Nanobody design against a Xenorhabdus DUF2591 protein

The site on this DUF2591 domain-containing protein from Xenorhabdus poses a mixed chemical problem. Its strands and loops place hydrophobic side chains beside charged ones, so a binder must cover greasy surface without burying charges unpaired. All structures and outcomes here come from computer prediction rather than measurement.

Target, possibly one domain of the protein: MKIKTSELTGRALDWAVCLAIGGTANADNTVIIPPNGVYCLLSNGAGDFTPTTNWSQSGELIERYKVKFEHSVHIWFASCKRGMLALGRTPQIAICRAVVTAQLGDEVDIPDELVEGV

Starting nanobody: QVQLQESGGGLVQAGGSLRLSCAASGRTSSIAVMGWFRKAPGKEREFVAAIIWSRGSTYYADSVKGRFAFSRDNAKNTVYLQMNSLKPEDTAVYYCVAYAPRTDDPYDDAFVAYWGQGTQVTVSS

Structure prediction before any mutation:
């Protein structure tokens, strides 16, 4: 299912990040693995790839993609490419959305199981 | 500097609709993000919606998603918040906000927020 990057949250956003960093999904999109092979994420939401909530994992994104991020009055801003700004409720969410926007654009194909509200 | 003028607030019955407008003037070419926040008595100021000016990407708080729609008119430097299916919980002063870089200097370009004066929205049960 194609989802706007600005609407991605939770495990759907984690999946999009895995794609954006060069992760590999199996043929039926039931599992995705990041390039280093250390983590995994399942289409049912299980797994230890959690950059949207884990600072160690989001910190690796900051370093690899040279992410600029800042807080200004209730909003977190992030970008890793000029003109490709993203917002988030938390810095990890903003950072993740910024990486996905820069690498994949404004829409991402997400397993239907991970998309909330249908 | 950026100046913001809100309009469109008022009293409406639950289930009704209102459309808020926010017109920007001044250094509008520097605006990166336009948004709406709301403040109800006894509550902290709450994010409602935002739009990234250059790409039109929209962001919504969970409490308003599917009921509120953010749009813009680039020719008029104006944004709109269409509020449908209003609930008493939506009662608040709604503030327009614009985020722009502090200066054109790449070494001092942190975002600062410019606020409107607010417009009251009251939803009766």
């Amino acid at each position: 299912m194609k989802i706007k990057t600005s609407e991605l949250t939770g495990r759907a956003l984690d999946w999009a990040v895995c794609l954006a960093i060069g992760g590999t999904a199996n043929a039926d999109n039931t599992v995705i693995i990041p390039p280093n092979g250390v983590y995994c994420l399942l289409s049912n939401g299980a797994g230890d790839f959690t950059p949207t909530t884990n600072w160690s994992q989001s910190g690796e994104l900051i370093e690899r993609y040279k992410v600029k991020f800042e807080h200004s009055v209730h909003i977190w801003f992030a970008s890793c490419k000029r003109g490709m700004l993203a917002l988030g409720r938390t810095p990890q969410i903003a950072i993740c959305r910024a990486v996905v926007t820069a690498q994949l654009g404004d829409e991402v194909d997400i397993p239907d199981e991970l998309v909330e509200g249908v | 500097q950026v100046q913001l003028q809100e309009s469109g607030g008022g009293l409406v019955q639950a289930g009704g609709s209102l459309r808020l407008s926010c017109a920007a003037s001044g250094r509008t070419s520097s605006i990166a993000v336009m948004g709406w926040f709301r403040k109800a008595p006894g509550k902290e100021r709450e994010f409602v919606a935002a739009i990234i000016w250059s790409r039109g990407s929209t962001y919504y708080a969970d409490s308003v998603k599917g009921r509120f729609a953010f749009s813009r008119d680039n020719a008029k430097n104006t944004v709109y918040l269409q509020m449908n299916s209003l609930k008493p919980e939506d009662t608040a002063v709604y503030y327009c906000v614009a985020y722009a870089p502090r200066t054109d200097d790449p070494y001092d370009d942190a975002f600062v927020a410019y606020w409107g004066q607010g417009t009251q929205v009251t939803v009766s049960s």

Residues are numbered sequentially along each chain, not by an antibody scheme, and every change is to the binder.

Step 1. Predicted binding after V33F, R55I, Y99T and A113L is far weaker. The variant has no reliable pose, so only the old contacts can be described. V33 in CDR1 rests on the target's F77 and L87, and R55 in CDR2 pairs with its D106. In CDR3, Y99 covers target S72, I75 and F77, while A113 meets V73. The changes enlarge two small residues, remove a charge and drop a ring, and none can be blamed individually.

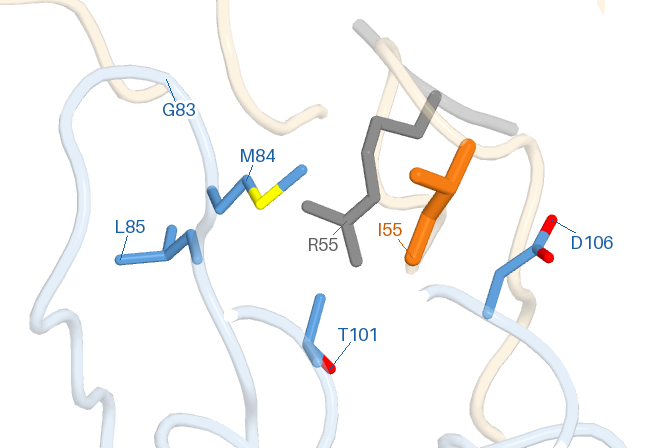
R55I near target G83, M84, L85 and D106, with the old side chain gray, the new one orange and the target's residues blue. These views use one predicted model apiece and draw its polar contacts as dashes; a bond that most other predictions lack is treated as absent in the text.

Step 2. With R55K alone, modelled binding deteriorates sharply. Lysine keeps the salt bridge to target D106 but loses arginine's contact with M84 and its hydrogen bonds to the G83 and L85 backbone. Positive charge seems insufficient: the broad guanidinium group can reach several acceptors in a way that a single amine does not here.

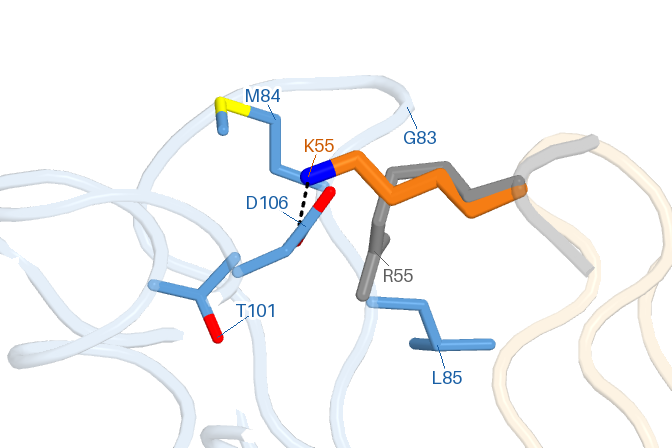
R55K beside target G83, M84, L85 and D106.

Step 3. The I52M and Y59D variant is predicted to keep about the same affinity, and is not carried forward. In CDR2, M52 still touches target L87 and exchanges L85 for A86. D59 gives up tyrosine's contacts with target S6, L87 and R97, including a hydrogen bond to the L87 backbone, and forms a salt bridge with R97. The binder's framework F47 also reaches target R89. Gains and losses may simply cancel.

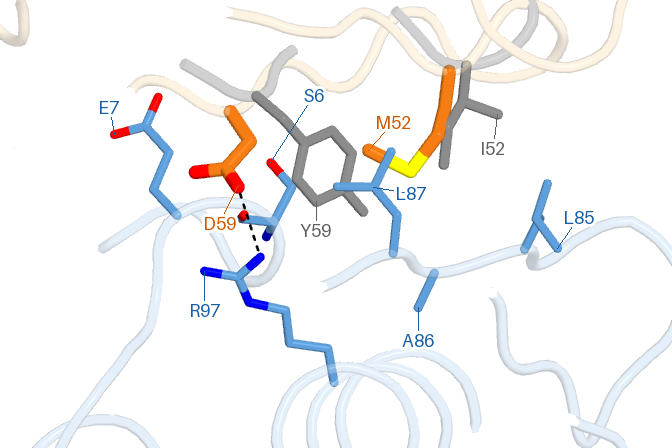
Y59D and I52M with target S6, L85, A86, L87 and R97.

Step 4. In the Y59M variant, the computed bond with the target is stronger, making it the best design so far. Methionine stays on target L87 and lies along G88 and R89, leaving S6, R97 and the backbone hydrogen bond behind. Binder F47 gains target R89, while binder F37 and I52 lose I75 and L85 respectively. A flexible, nonpolar chain plausibly follows this stretch better than a rigid ring.

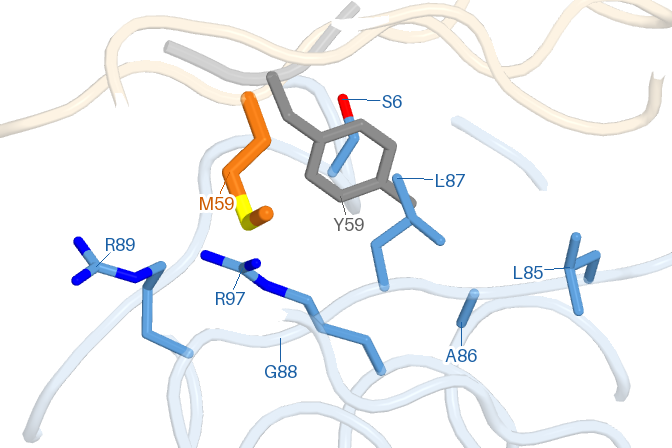
Y59M among target S6, L87, G88, R89 and R97.

Step 5. R55K, now alongside M59, gives a binder predicted to be looser than the best design so far. Again the salt bridge to target D106 survives, while the M84 contact and the hydrogen bond to the L85 backbone disappear. Seeing this in a second background strengthens the inference that arginine's shape matters.

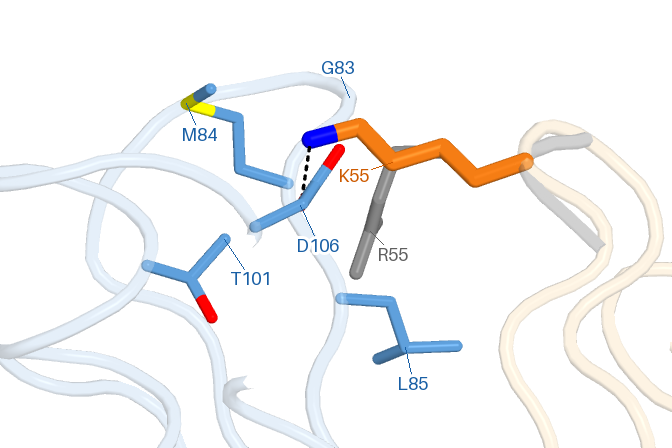
R55K with target M84, L85 and D106.

Step 6. In silico, I52W with R55Q should lower affinity greatly. No dependable placement emerges. Glutamine cannot form arginine's salt bridge with target D106, and tryptophan may be too large for the spot where isoleucine meets target L87. Either could account for the result.

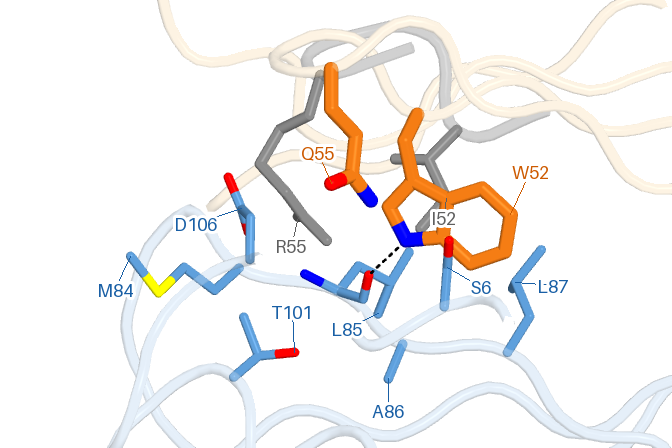
R55Q and I52W near target M84, L85, L87 and D106.

Step 7. Binding after V112N and A113V is predicted to be much weaker. Before the changes, these CDR3 residues graze target S72 and sit against V73, respectively; afterwards, the binding mode is uncertain. A branched side chain at 113 might crowd V73, although the new polar residue at 112 could also disturb the loop.

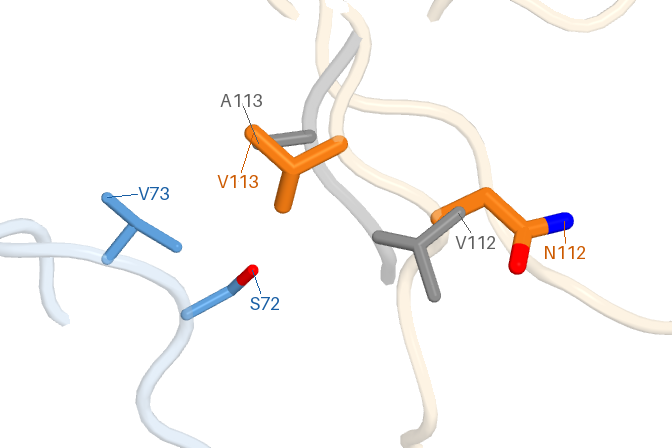
A113V and V112N laid onto the earlier design's pose, by target S72 and V73.

Step 8. With A32E, S57T, A110P and A113Y, computed binding deteriorates severely. The model cannot place this variant with confidence. Binder A32, S57 and A110 only brush the target, at L85, at S6 and D106, and at E70, respectively. Possible causes include an acid beside a leucine, a proline constraining CDR3, and a ring where alanine meets target V73.

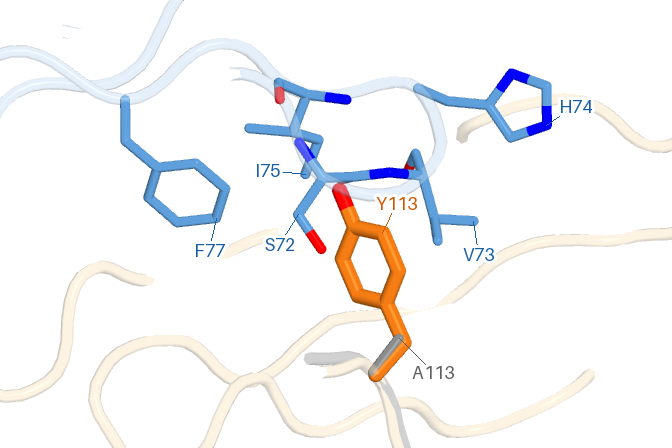
A113Y laid onto the earlier design's pose, near target S72, V73, H74 and I75.

Step 9. The A110K and A113W variant loses a great deal of predicted affinity. Lysine at 110 could in principle pair with target E70, but there is no trustworthy pose to show it. Every enlargement of binder A113 has now accompanied a large drop, which suggests little room at target V73, though none is tested alone.

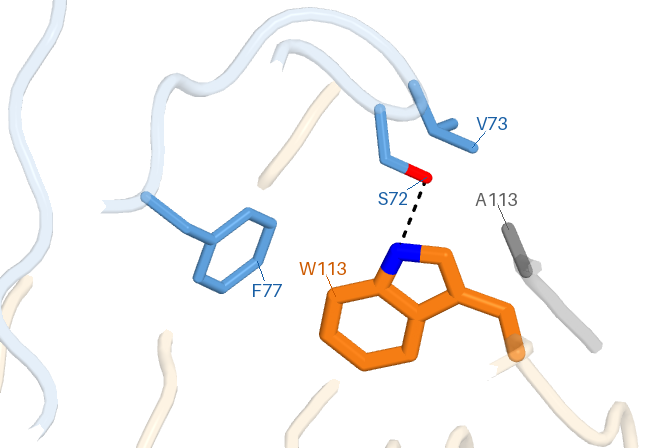
A113W near target S72, V73 and F77.

Step 10. In the T58P and F111S variant, the modelled bond with the target is far weaker than in the best design so far. P58 in CDR2 loses threonine's backbone hydrogen bond to target S6, perhaps because proline has no amide hydrogen and restricts the chain. S111 in CDR3 hydrogen-bonds to target E70 but loses the backbone bond to S72 and phenylalanine's cover of F77 and L85. Nearby, binder F47 and M59 lose target R89 and G88, while F37 regains I75. Both changes remove contacts, so their shares are unclear.

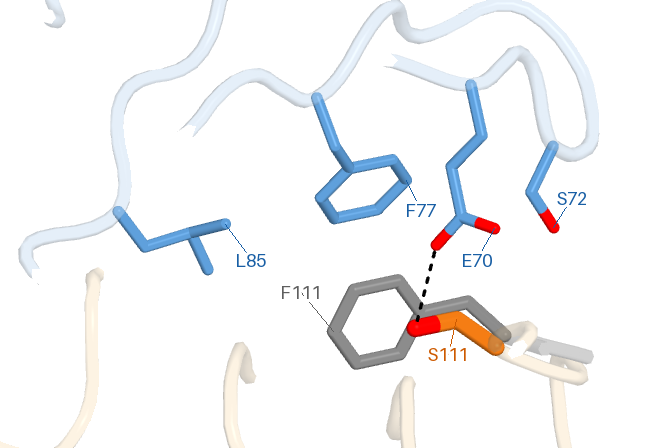
F111S with target E70, S72, F77 and L85.

Step 11. S54N with F111K yields a binder predicted to be tighter, and both are carried forward. N54 in CDR2 hydrogen-bonds to the backbone of target G83, where serine has no lasting contact. K111 retains the backbone bonds to target E70 and S72, still touches F77, and adds a salt bridge with E70. Its long hydrocarbon stem may partly replace the ring, as serine cannot, but the gain belongs to the pair.

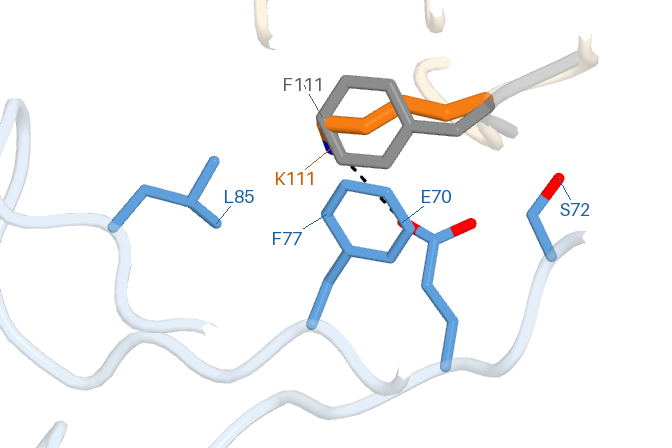
F111K with target E70, S72, F77 and L85.

Step 12. In silico, I52W with Y99L should cut affinity steeply. The pose becomes unreliable. Leucine is hydrophobic, yet it lacks the flat ring that spans target S72, I75 and F77 and the hydroxyl that presumably bonds to the V73 backbone. Tryptophan at 52, by target L85 and L87, is again a competing explanation.

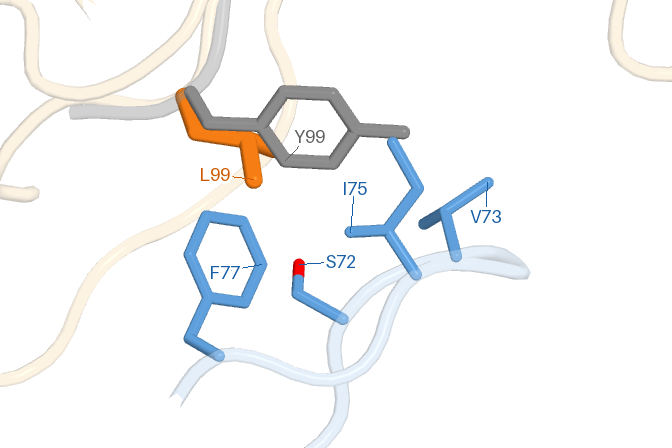
Y99L laid onto the earlier design's pose, among target S72, V73, I75 and F77.

Step 13. Expected binding after A32D and Y99I is far weaker. No credible arrangement is found. Isoleucine shares leucine's limitations at 99, while aspartate in CDR1 brings a charge close to target L85. The two effects cannot be separated.

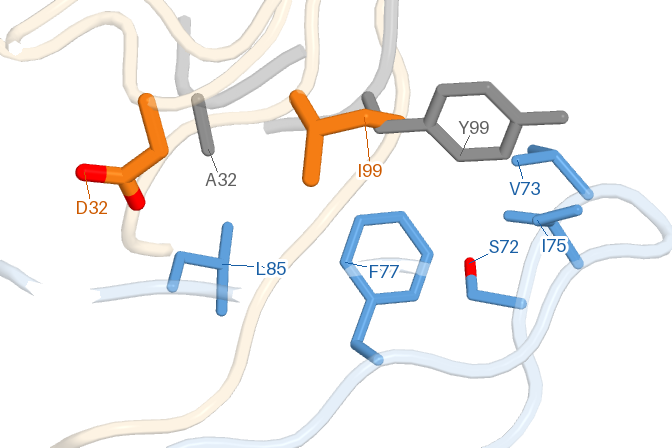
Y99I and A32D near target V73, I75, F77 and L85.

Step 14. With V33G alone, predicted binding deteriorates greatly. Valine touches both F77 and L87 of the target, whereas glycine makes no persistent contact. The change probably leaves a gap over the hydrophobic patch and may also loosen CDR1.

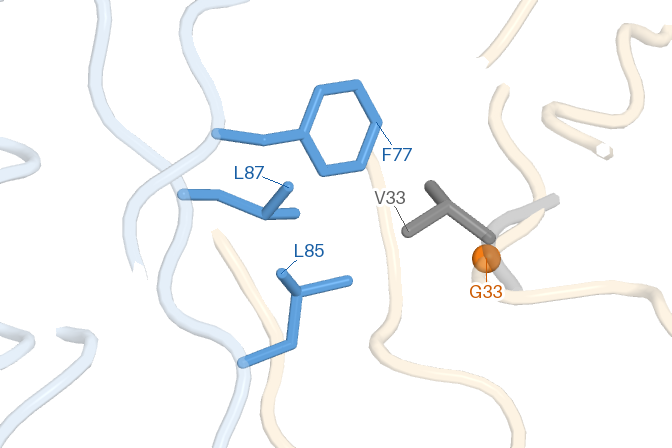
V33G facing target F77, L85 and L87.

Step 15. The I52V, T58V, Y107D and V112Y variant gains predicted affinity and becomes the best design so far. V52 keeps target L87 but loses L85, and V58 preserves the backbone hydrogen bond to target S6. In CDR3, position 107 remains without steady contact, and Y112 skims target S72 just as valine does. These contacts do not explain the gain.

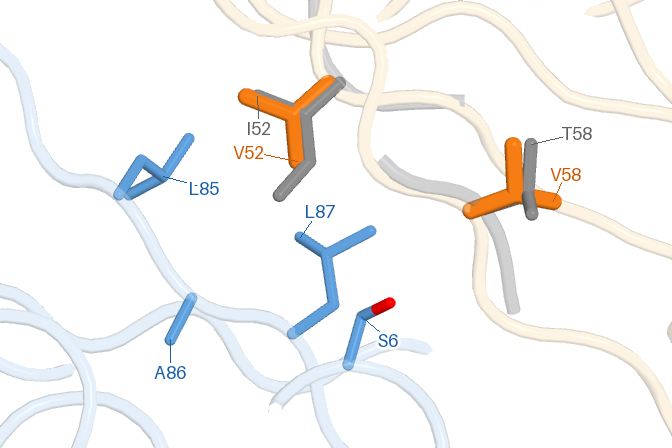
I52V and T58V near target S6, L85, A86 and L87.

Step 16. In the S57N, V58T, Y99E and K111F variant, the computed bond with the target is much weaker. Its position on the target is unresolved. T58 and F111 restore residues that earlier designs accommodate, though F111 forfeits the salt bridge with target E70, and S57 only grazes target S6. The likeliest cause, unproven, is E99, which puts a charge against target I75 and F77.

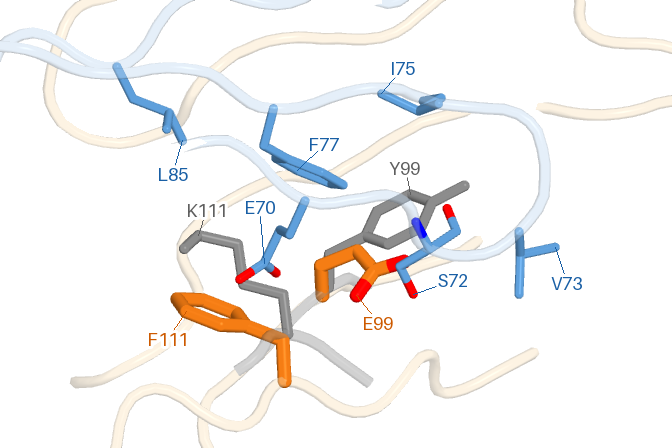
Y99E and K111F laid onto the earlier design's pose, near target E70, V73, I75 and F77.

The best design overall comes from step 15 and carries I52V, S54N, T58V, Y59M, Y107D, F111K and V112Y. Its modelled interface is confident, and its predicted binding is far stronger than that of the start.

Final nanobody: QVQLQESGGGLVQAGGSLRLSCAASGRTSSIAVMGWFRKAPGKEREFVAAIVWNRGSVMYADSVKGRFAFSRDNAKNTVYLQMNSLKPEDTAVYYCVAYAPRTDDPDDDAKYAYWGQGTQVTVSS

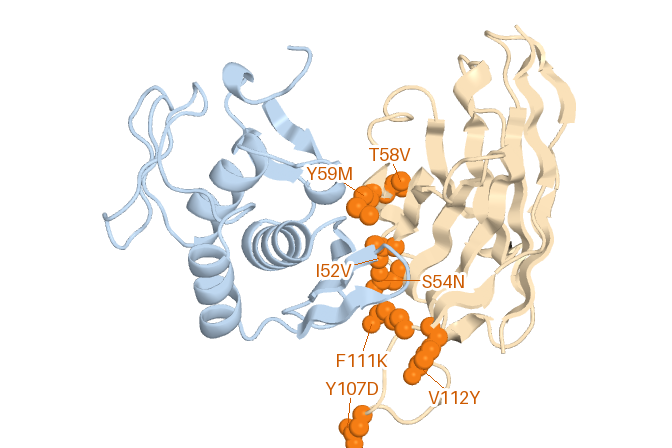
The whole final complex, with the target pale blue, the binder pale orange and the side chains that differ from the start as orange spheres.

For this target, the predictions favor close-fitting hydrophobic cover of I75, F77 and L87. On the binder, that means valine at 33, a modest aliphatic residue at 52, methionine at 59 and tyrosine at 99, supported by framework F37, F47 and W115. Around this patch, they favor binder R55 against target D106 and the L85 backbone, N54 by the G83 backbone, K111 paired with E70, and D109, never varied, paired with K68. Backbone hydrogen bonds from binder positions 58 and 111 persist in every improved design.

The clearest changes to avoid are lysine at 55 and glycine at 33, each tested alone. The predictions also argue against replacing Y99, enlarging A113, or using tryptophan at 52, an acid at 32, proline at 58 or serine at 111, although that evidence comes only from combined changes.